Scientist: The target is a lysozyme inhibitor LprI family protein from Burkholderia gladioli.

Target sequence: MKSVRGRALLTFAVFATDFVAGVSEVPAAGFDCRYAKSHVEKLICADTELSRLDSKLKDLFVKVQNETSGHDGETGTLIDPIGDEQRQWRETVRDRCPDASCLRKAYDARIRQVQEKWSEVLR

Starting minibinder sequence: SEEEKKKKVKEFTKLAIKIIEEHLKKYPDDEKAKLYYKLLKGIKNMDGGIKYQYYVAYEAFNLIEEIRNNKEAQELYKELKELFKQ

Backbone model:
Amino acid sequence: MKSVRGRALLTFAVFATDFVAGVSEVPAAGFDCRYAKSHVEKLICADTELSRLDSKLKDLFVKVQNETSGHDGETGTLIDPIGDEQRQWRETVRDRCPDASCLRKAYDARIRQVQEKWSEVLR
Amino acid sequence: SEEEKKKKVKEFTKLAIKIIEEHLKKYPDDEKAKLYYKLLKGIKNMDGGIKYQYYVAYEAFNLIEEIRNNKEAQELYKELKELFKQ
């Protein structure tokens, strides 16, 4: 009875875990796959490893961006170097890939590049 | 402290701009020097992003060492590097 009451609270958390259980079957991409529109985005969402790589890159990106973005003190213009790099990489590398094999190589190379360039930020 | 980091980065940035500007007067077609001159000018008045400002300072220092050793730059960069290790 007392143990069941404590487990009833954990059962309420298990109800929340049931909500989370849907996450375990969804690829772990760094964007919401319900809104994947491009062929590349759909390939990423359909491939568990690509989704993991995208999420890994997203985590690195956010960490670096938080430490490296700022504003021009005179104009207020955003200065976001890794944001600029990421857009350039997506447009000229990622979005030019025809298949998952190309995408895996592109993500592996980009992750290494970010880790190397921004190692002092990531320490 | 963060204020010390900000002050030291700005000090180094001003010196690096001067050194690279002098170099570009003699070698106006040095594309690497033009790149870091532009980056240094971009961070000169920057608020926030202190680790990016340090990255640009680091790259600029490496360029200055390639151009011609500069004792003032070496001393100032040493202080900057020690601050960013903390």
């Amino acid at each position: 009875m007392k143990s069941v009451r404590g487990r009833a609270l954990l059962t309420f958390a298990v109800f929340a875990t049931d909500f989370v259980a849907g996450v375990s079957e969804v690829p772990a991409a760094g964007f919401d796959c319900r809104y994947a529109k491009s062929h590349v985005e759909k390939l990423i969402c359909a491939d568990t490893e690509l989704s993991r790589l995208d999420s890994k890159l997203k985590d690195l990106f956010v960490k670096v961006q938080n430490e490296t973005s700022g504003h021009d003190g005179e104009t207020g213009t955003l200065i976001d170097p890794i944001g600029d790099e990421q857009r350039q990489w997506r447009e000229t590398v990622r979005d030019r890939c025809p298949d998952a094999s190309c995408l895996r190589k592109a993500y592996d190379a980009r992750i290494r590049q970010v880790q190397e360039k921004w190692s002092e930020v990531l320490r | 402290s963060e204020e010390e980091k900000k002050k030291k980065v700005k000090e180094f940035t001003k010196l690096a701009i001067k050194i690279i500007e002098e170099h570009l007067k003699k070698y106006p077609d040095d594309e690497k020097a033009k790149l870091y001159y532009k980056l240094l000018k971009g961070i000169k008045n920057m608020d926030g992003g202190i680790k990016y400002q340090y990255y640009v300072a680091y790259e600029a220092f490496n360029l200055i060492e390639e151009i011609r050793n500069n004792k003032e730059a070496q001393e100032l960069y040493k202080e900057l590097k020690e601050l960013f290790k903390q």

Colleague: All structures and binding effects here are computed predictions, not measurements.

Scientist: The first candidate puts isoleucine, tyrosine and proline in place of the binder's loop residues Met46, Asp47 and Gly48. Met46 rests on the target's Gly70 and Ile79, Asp47 hydrogen-bonds backbone to backbone with its His71, and Gly48 grazes its Ser69 and Gly70. Tell me if this compromises binding.

Colleague: Yes, severely, in the prediction. No reliable bound arrangement emerges. Proline and branched isoleucine may restrict a loop that has to align with the target's backbone.

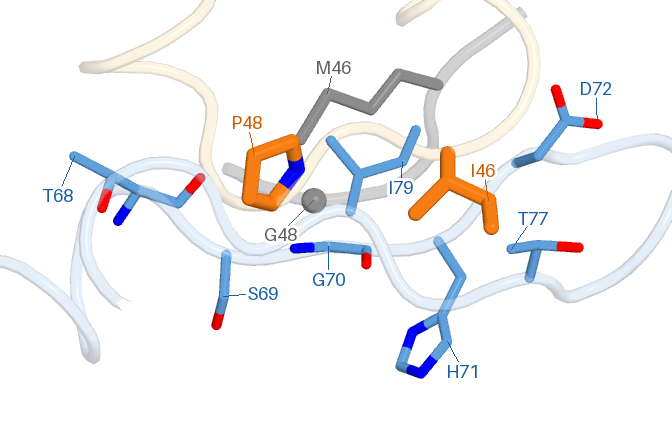
Ile46 and Pro48 overlaid near target Ser69, Gly70 and Ile79, with old side chains gray, new ones orange and target residues blue. The close-ups each come from a single predicted structure, whose polar contacts are dashed; the text counts only contacts that most of the models share.

Scientist: I'm worried that threonine in place of Asp47 and phenylalanine in place of Gly48, in that same loop, might wreck binding. Should I be?

Colleague: Yes, predicted binding is far worse, with no dependable placement. Glycine allows bends that other residues resist, so losing it may matter.

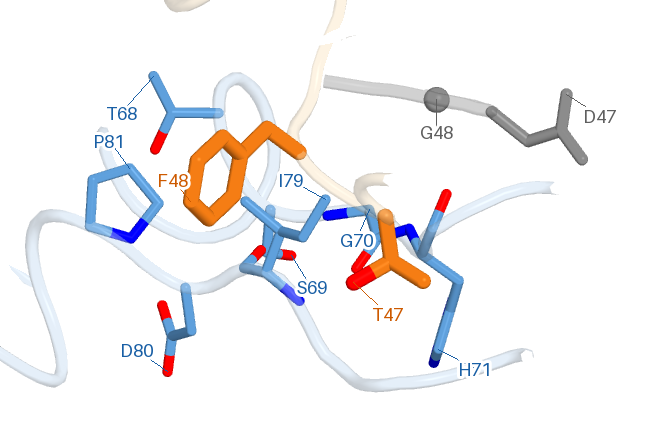
Thr47 and Phe48 overlaid near target Ser69, Gly70 and His71.

Scientist: Next are tyrosine in place of Gly48 and, in the binder's third helix, arginine in place of Lys51 and leucine in place of Tyr55. Lys51 lies against the target's Glu67 and Val121, Tyr55 against its Lys117 and Trp118. Does this weaken binding?

Colleague: It is predicted to, greatly. The docking becomes uncertain, and I can't separate the loop substitution from those in the helix.

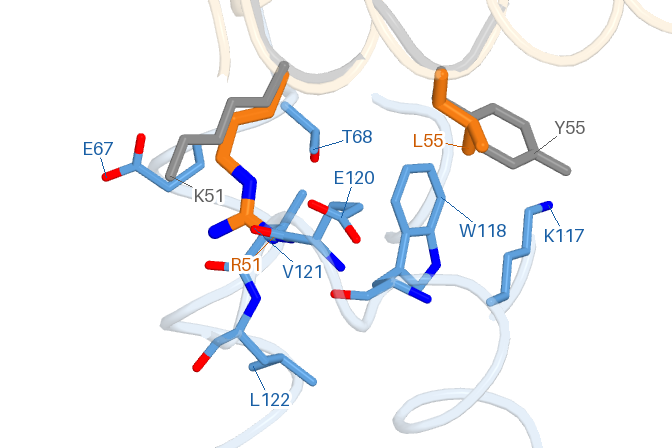
Arg51 and Leu55 overlaid near target Glu67, Lys117, Trp118 and Val121.

Scientist: Which direction does binding move with lysine in place of Met46, beside the target's Ile79, and phenylalanine in place of Tyr55, beside its Trp118?

Colleague: Sharply downward, as modelled, leaving no trustworthy contacts. A charge may suit greasy Ile79 poorly, though the tyrosine's hydroxyl disappears too.

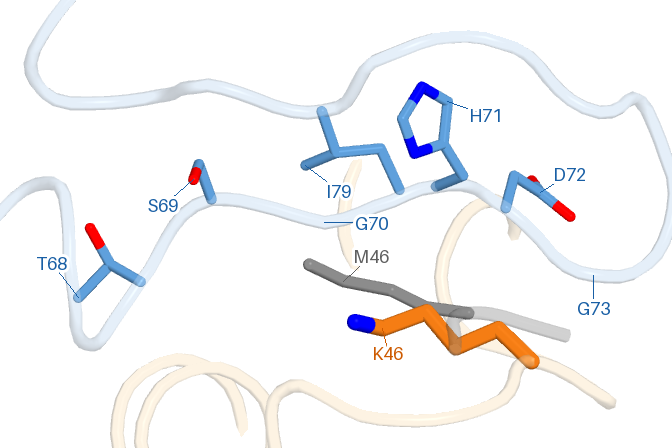
Lys46 near target Gly70 and Ile79.

Scientist: Take tyrosine in place of Asp47, asparagine in place of Lys51, and tyrosine in place of Phe84, a fourth-helix residue that brushes the target's Arg123. Does the interaction weaken?

Colleague: Yes, the expected loss is large, and no convincing complex forms. Asparagine may be too short and polar to cover the target's Val121, but that is one possibility among several.

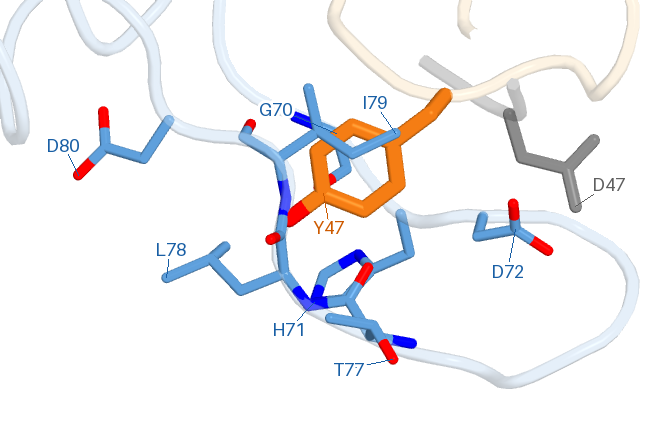
Tyr47 overlaid near target Gly70, His71 and Asp72.

Scientist: Can you tell me whether glutamate in place of Asp47, by the target's His71, and methionine in place of Lys51, by its Glu67 and Val121, improve or worsen binding?

Colleague: They improve predicted binding, making this the best design so far. Glu47 keeps the backbone bond and now also leans on the target's His71 and Gly73. Met51 adds a backbone hydrogen bond to Glu67 and touches Glu120 as well as Glu67 and Val121. The binder's Tyr52 trades the target's Trp118 for Ile79. Glutamate's extra reach and methionine's long, uncharged chain plausibly fit more closely, though neither is tested alone.

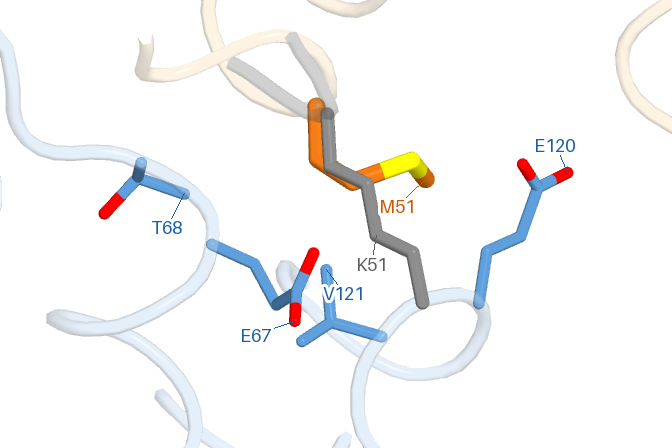
Met51 near target Glu67, Glu120 and Val121.

Scientist: Building on that, tell me if tyrosine in place of Glu47, valine in place of Met51 and leucine in place of Ile50 compromise binding. Ile50 only skims the target's Glu67.

Colleague: Yes, computed binding falls steeply. The backbone bonds survive and Leu50 still skims Glu67, but Tyr47 loses the packing on the target's His71 and Gly73, Val51 misses its Glu120, and Tyr52 leaves its Ile79. Backbone bonds alone seem insufficient.

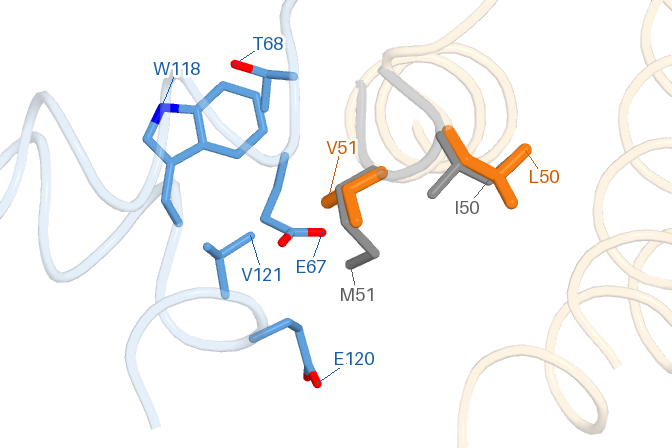
Leu50 and Val51 near target Glu67, Glu120 and Val121.

Scientist: Should I worry about tyrosine in place of Glu47 with tryptophan in place of Tyr52? That helix residue sits on the target's Thr68, Ile79 and Pro81.

Colleague: Yes, the prediction is much poorer, without a settled binding position. The larger ring may crowd that patch, but Tyr47 appears in earlier losses too.

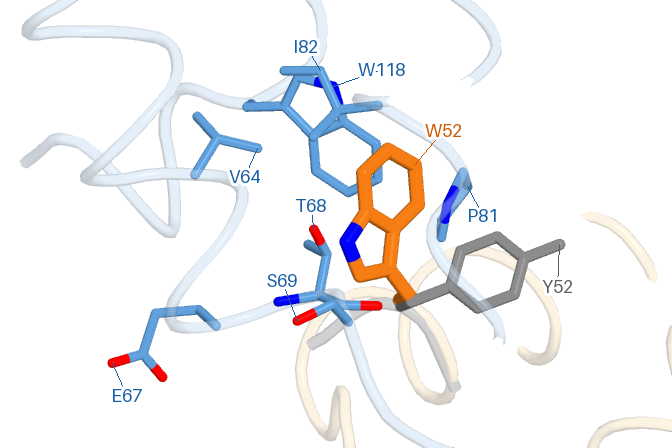
Trp52 overlaid near target Thr68, Pro81 and Trp118.

Scientist: Does phenylalanine in place of both Met46 and Tyr52, which share the target's Ile79, weaken binding when aspartate returns in place of Glu47?

Colleague: Yes, heavily, by prediction, and the complex is left in doubt. The starting design docks with aspartate, so I suspect the phenylalanines, perhaps a rigid ring replacing pliable methionine.

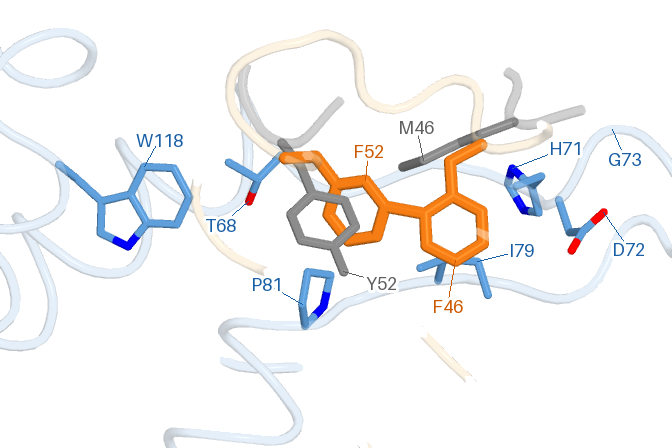
Phe46 and Phe52 near target Thr68, Ile79 and Pro81.

Scientist: Which way does binding go with arginine in place of Glu47, against the target's His71, and serine in place of Gly48, by its Ser69?

Colleague: Far down, in the model, with no credible docking. Even small serine might disturb the loop's bend, or the reversed charge might be responsible.

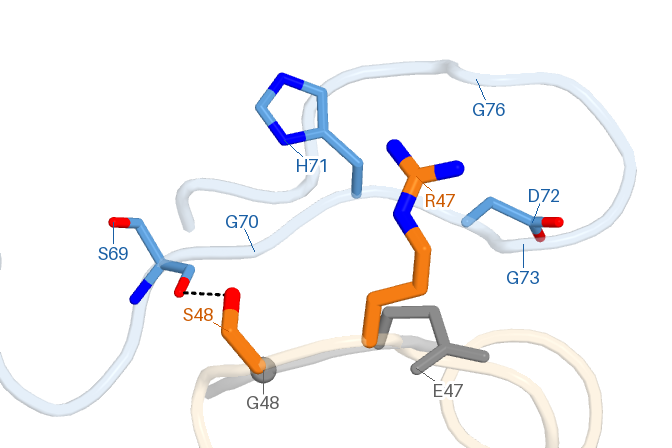
Arg47 and Ser48 near target Ser69, His71 and Gly73.

Scientist: Consider glutamine in place of Glu47, valine in place of Met51, and phenylalanine in place of Tyr54, a helix residue just reaching the target's Glu120. Is the interaction weaker?

Colleague: Much weaker, as predicted. Gln47 retains only the backbone bond. Val51 keeps the target's Glu67 and Val121 and gains Thr68 but loses Glu120, while Phe54 makes no lasting contact. Valine again looks too short.

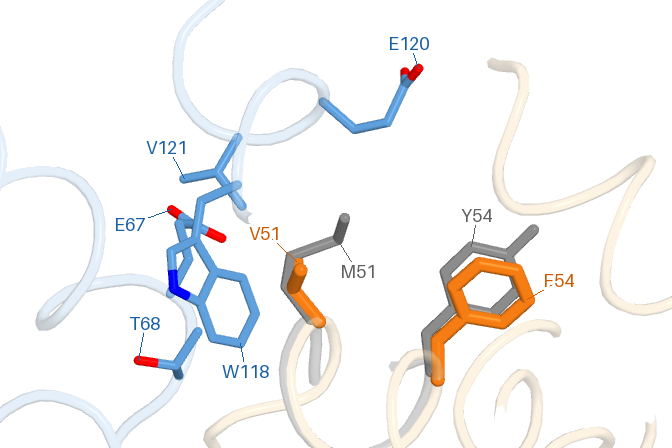
Val51 and Phe54 near target Glu67, Thr68, Glu120 and Val121.

Scientist: Do leucine in place of Ile50, at the edge of the target's Glu67, and phenylalanine in place of Tyr52, on its Thr68, Ile79 and Pro81, improve or worsen binding?

Colleague: They worsen predicted binding, though less drastically. Both keep the same partners, so the contacts don't explain the drop.

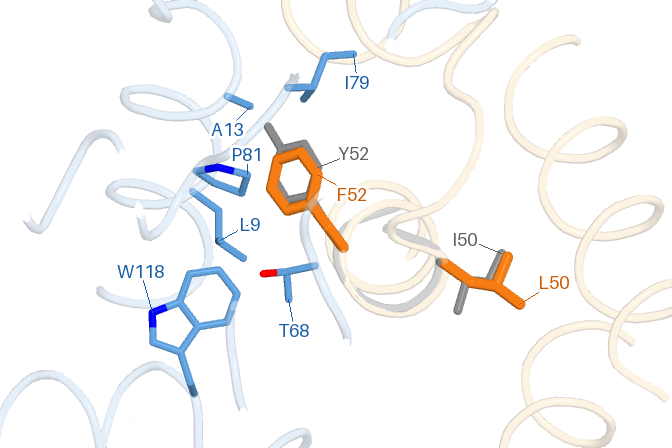
Leu50 and Phe52 near target Thr68, Ile79 and Pro81, with the earlier binder overlaid.

Scientist: Now histidine in place of Gly48, alanine in place of Gly49 and leucine in place of Tyr52. Gly49, in the loop, bonds backbone to backbone with the target's Ser69. Tell me if binding suffers.

Colleague: It is expected to suffer badly, and no clear binding mode remains. Losing both glycines may stiffen the approach to the helix, and leucine offers no flat ring for the target's Pro81.

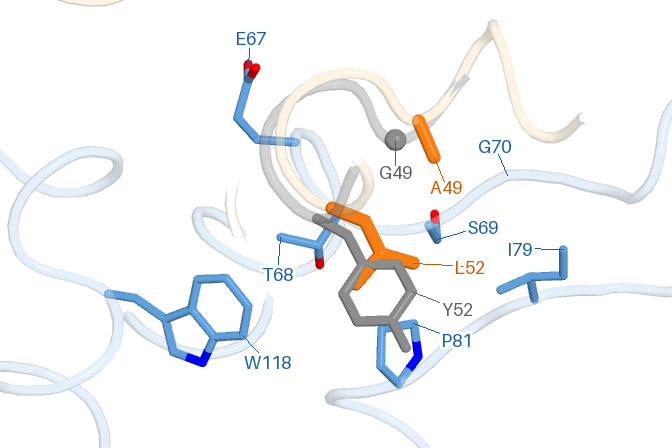
Ala49 and Leu52 overlaid near target Thr68, Ser69 and Pro81.

Scientist: I'm worried about methionine in place of Asn45 with glutamine in place of Met51. Asn45, in the loop, bonds to the backbone of the target's Gly73, and both hydrogen-bonds with and rests on its Glu74. Should I be?

Colleague: Yes, modelled binding is far worse and the placement unreliable. Methionine lacks asparagine's hydrogen-bonding amide, while glutamine brings polarity toward the target's Val121. Either could hurt.

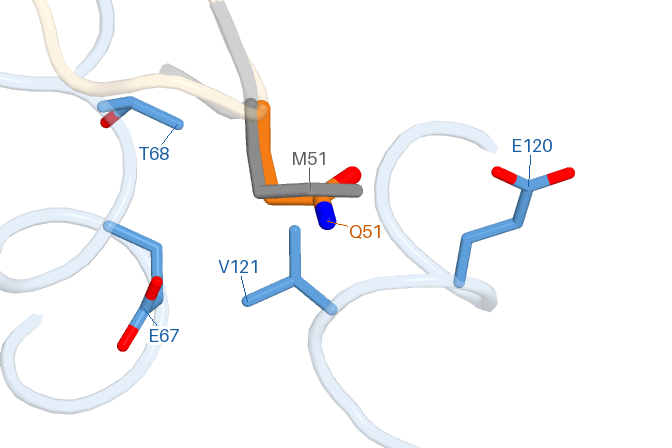
Gln51 overlaid near target Glu67, Glu120 and Val121.

Scientist: Do aspartate in place of Glu47, leucine in place of Met51 and phenylalanine in place of Tyr55, spanning the target's His71, Glu67 and Trp118, weaken binding?

Colleague: Yes, the predicted drop is large. Asp47 keeps just its backbone bond. Leu51 touches only the target's Val121, losing the Glu67 bond, Phe55 touches only Lys117, and Tyr52 shifts from Ile79 to Trp118. Being hydrophobic seems insufficient at 51; methionine's unbranched shape may matter.

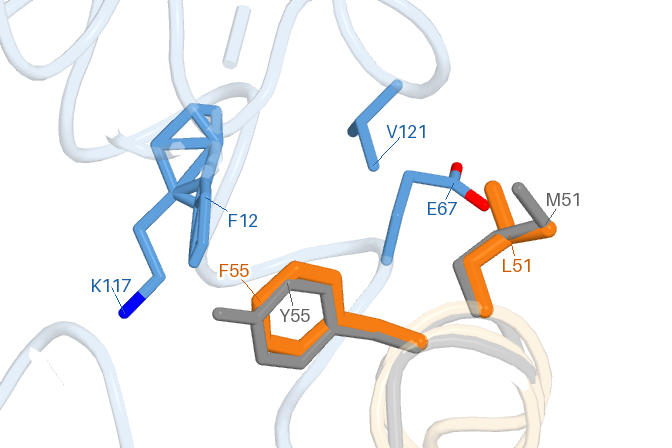
Leu51 and Phe55 near target Glu67, Lys117 and Val121, with the earlier binder overlaid.

Scientist: Where does binding move with histidine in place of Asn45, glutamate in place of Met51 and methionine in place of Tyr55? The originals contact the target's Glu74, Glu67 and Trp118, respectively.

Colleague: Steeply downward in the prediction, with no well-defined complex. Glu51 would face the target's Glu67 and Glu120, so repulsion is a plausible contributor.

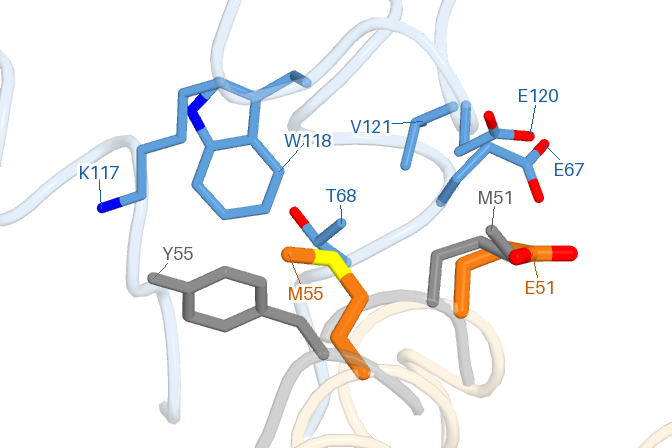
Glu51 and Met55 near target Glu67, Trp118 and Glu120.

Scientist: Does the interaction weaken with aspartate in place of Gly49, arginine in place of Tyr55 and isoleucine in place of Phe84? Those originals meet the target's Ser69, Trp118 and, faintly, Arg123.

Colleague: Yes, it is computed to weaken greatly, and the binder sits differently. Asp49 and Ile84 have no stable partners, and Arg55 bonds to the backbone of the target's Gly76. Losing both the Ser69 bond and the ring against Trp118 may undo the original arrangement.

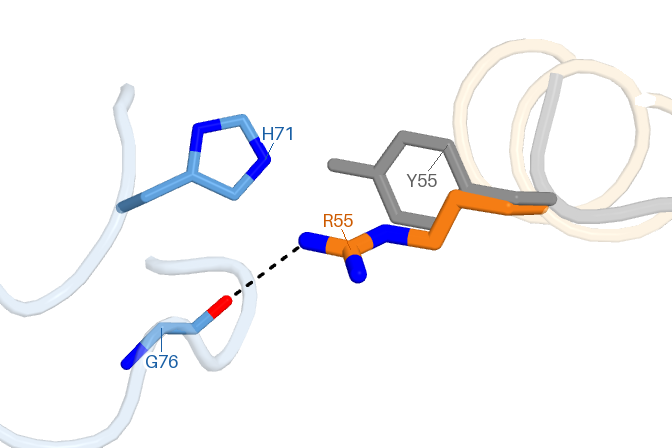
Arg55 near target His71 and Gly76, with the earlier binder overlaid.

Scientist: Do isoleucine in place of Thr13, phenylalanine in place of Tyr55 and lysine in place of Tyr58 improve or worsen binding? Tyr55 rests on the target's Lys117 and Trp118; Thr13, in the first helix, and Tyr58, in the third, have no consistent target contact.

Colleague: They improve predicted binding, and all three are kept. Lys58 forms a salt bridge with the target's Glu120, Phe55 retains both partners, and Ile13 still has none. The new charge pair is the likeliest reason, although it isn't isolated. Phe55 fitting here suggests that its earlier losses owe much to the accompanying substitutions.

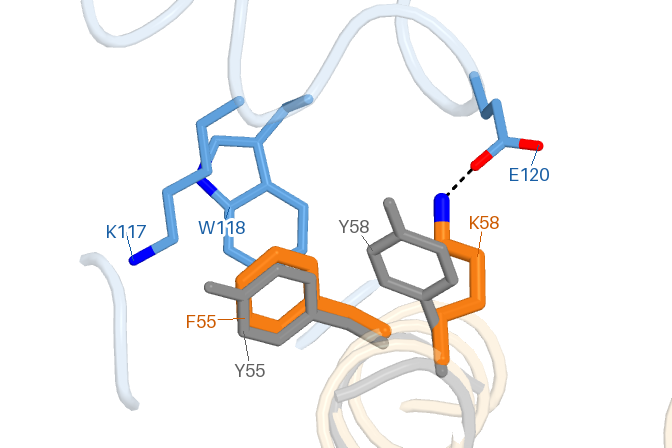
Phe55 and Lys58 near target Lys117, Trp118 and Glu120.

Scientist: Which design is best overall?

Colleague: That one, carrying Ile13, Glu47, Met51, Phe55 and Lys58. It is predicted to bind far better than the start, with a confidently modelled interface in which Glu47 makes an additional hydrogen bond to the target's His71.

Final sequence: SEEEKKKKVKEFIKLAIKIIEEHLKKYPDDEKAKLYYKLLKGIKNMEGGIMYQYFVAKEAFNLIEEIRNNKEAQELYKELKELFKQ

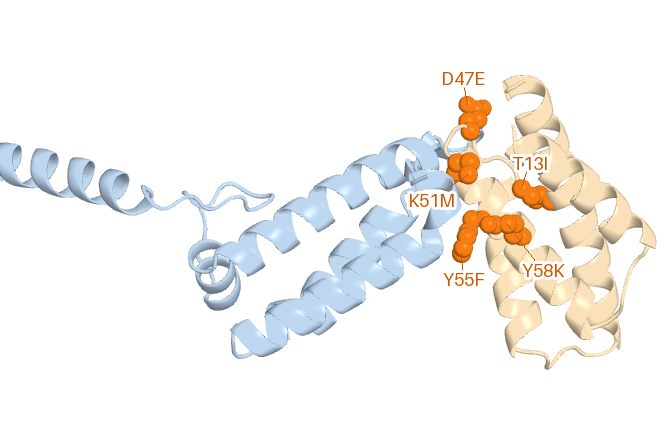
The whole final complex, with the target pale blue, the binder pale orange and the substituted side chains as orange spheres.

Scientist: So what does this target want from a binder?

Colleague: The predictions favor a loop whose Asn45, Glu47 and Gly49 bond to the backbone of the target's Gly73, His71 and Ser69. Asn45 also engages the target's Glu74, Met46 covers its Ile79, and Gly48 probably permits the bend.

In the following helix, they favor a long, flexible, nonpolar residue at 51 against the target's Glu67, Glu120 and Val121, tyrosine at 52 on Thr68, Ile79 and Pro81, an aromatic ring at 55 on Lys117 and Trp118, and a positive charge at 58 facing Glu120.

They argue against replacing either loop glycine, putting tyrosine at 47, or using branched or acidic residues at 51. Since every candidate combines substitutions, each single-position preference remains an inference.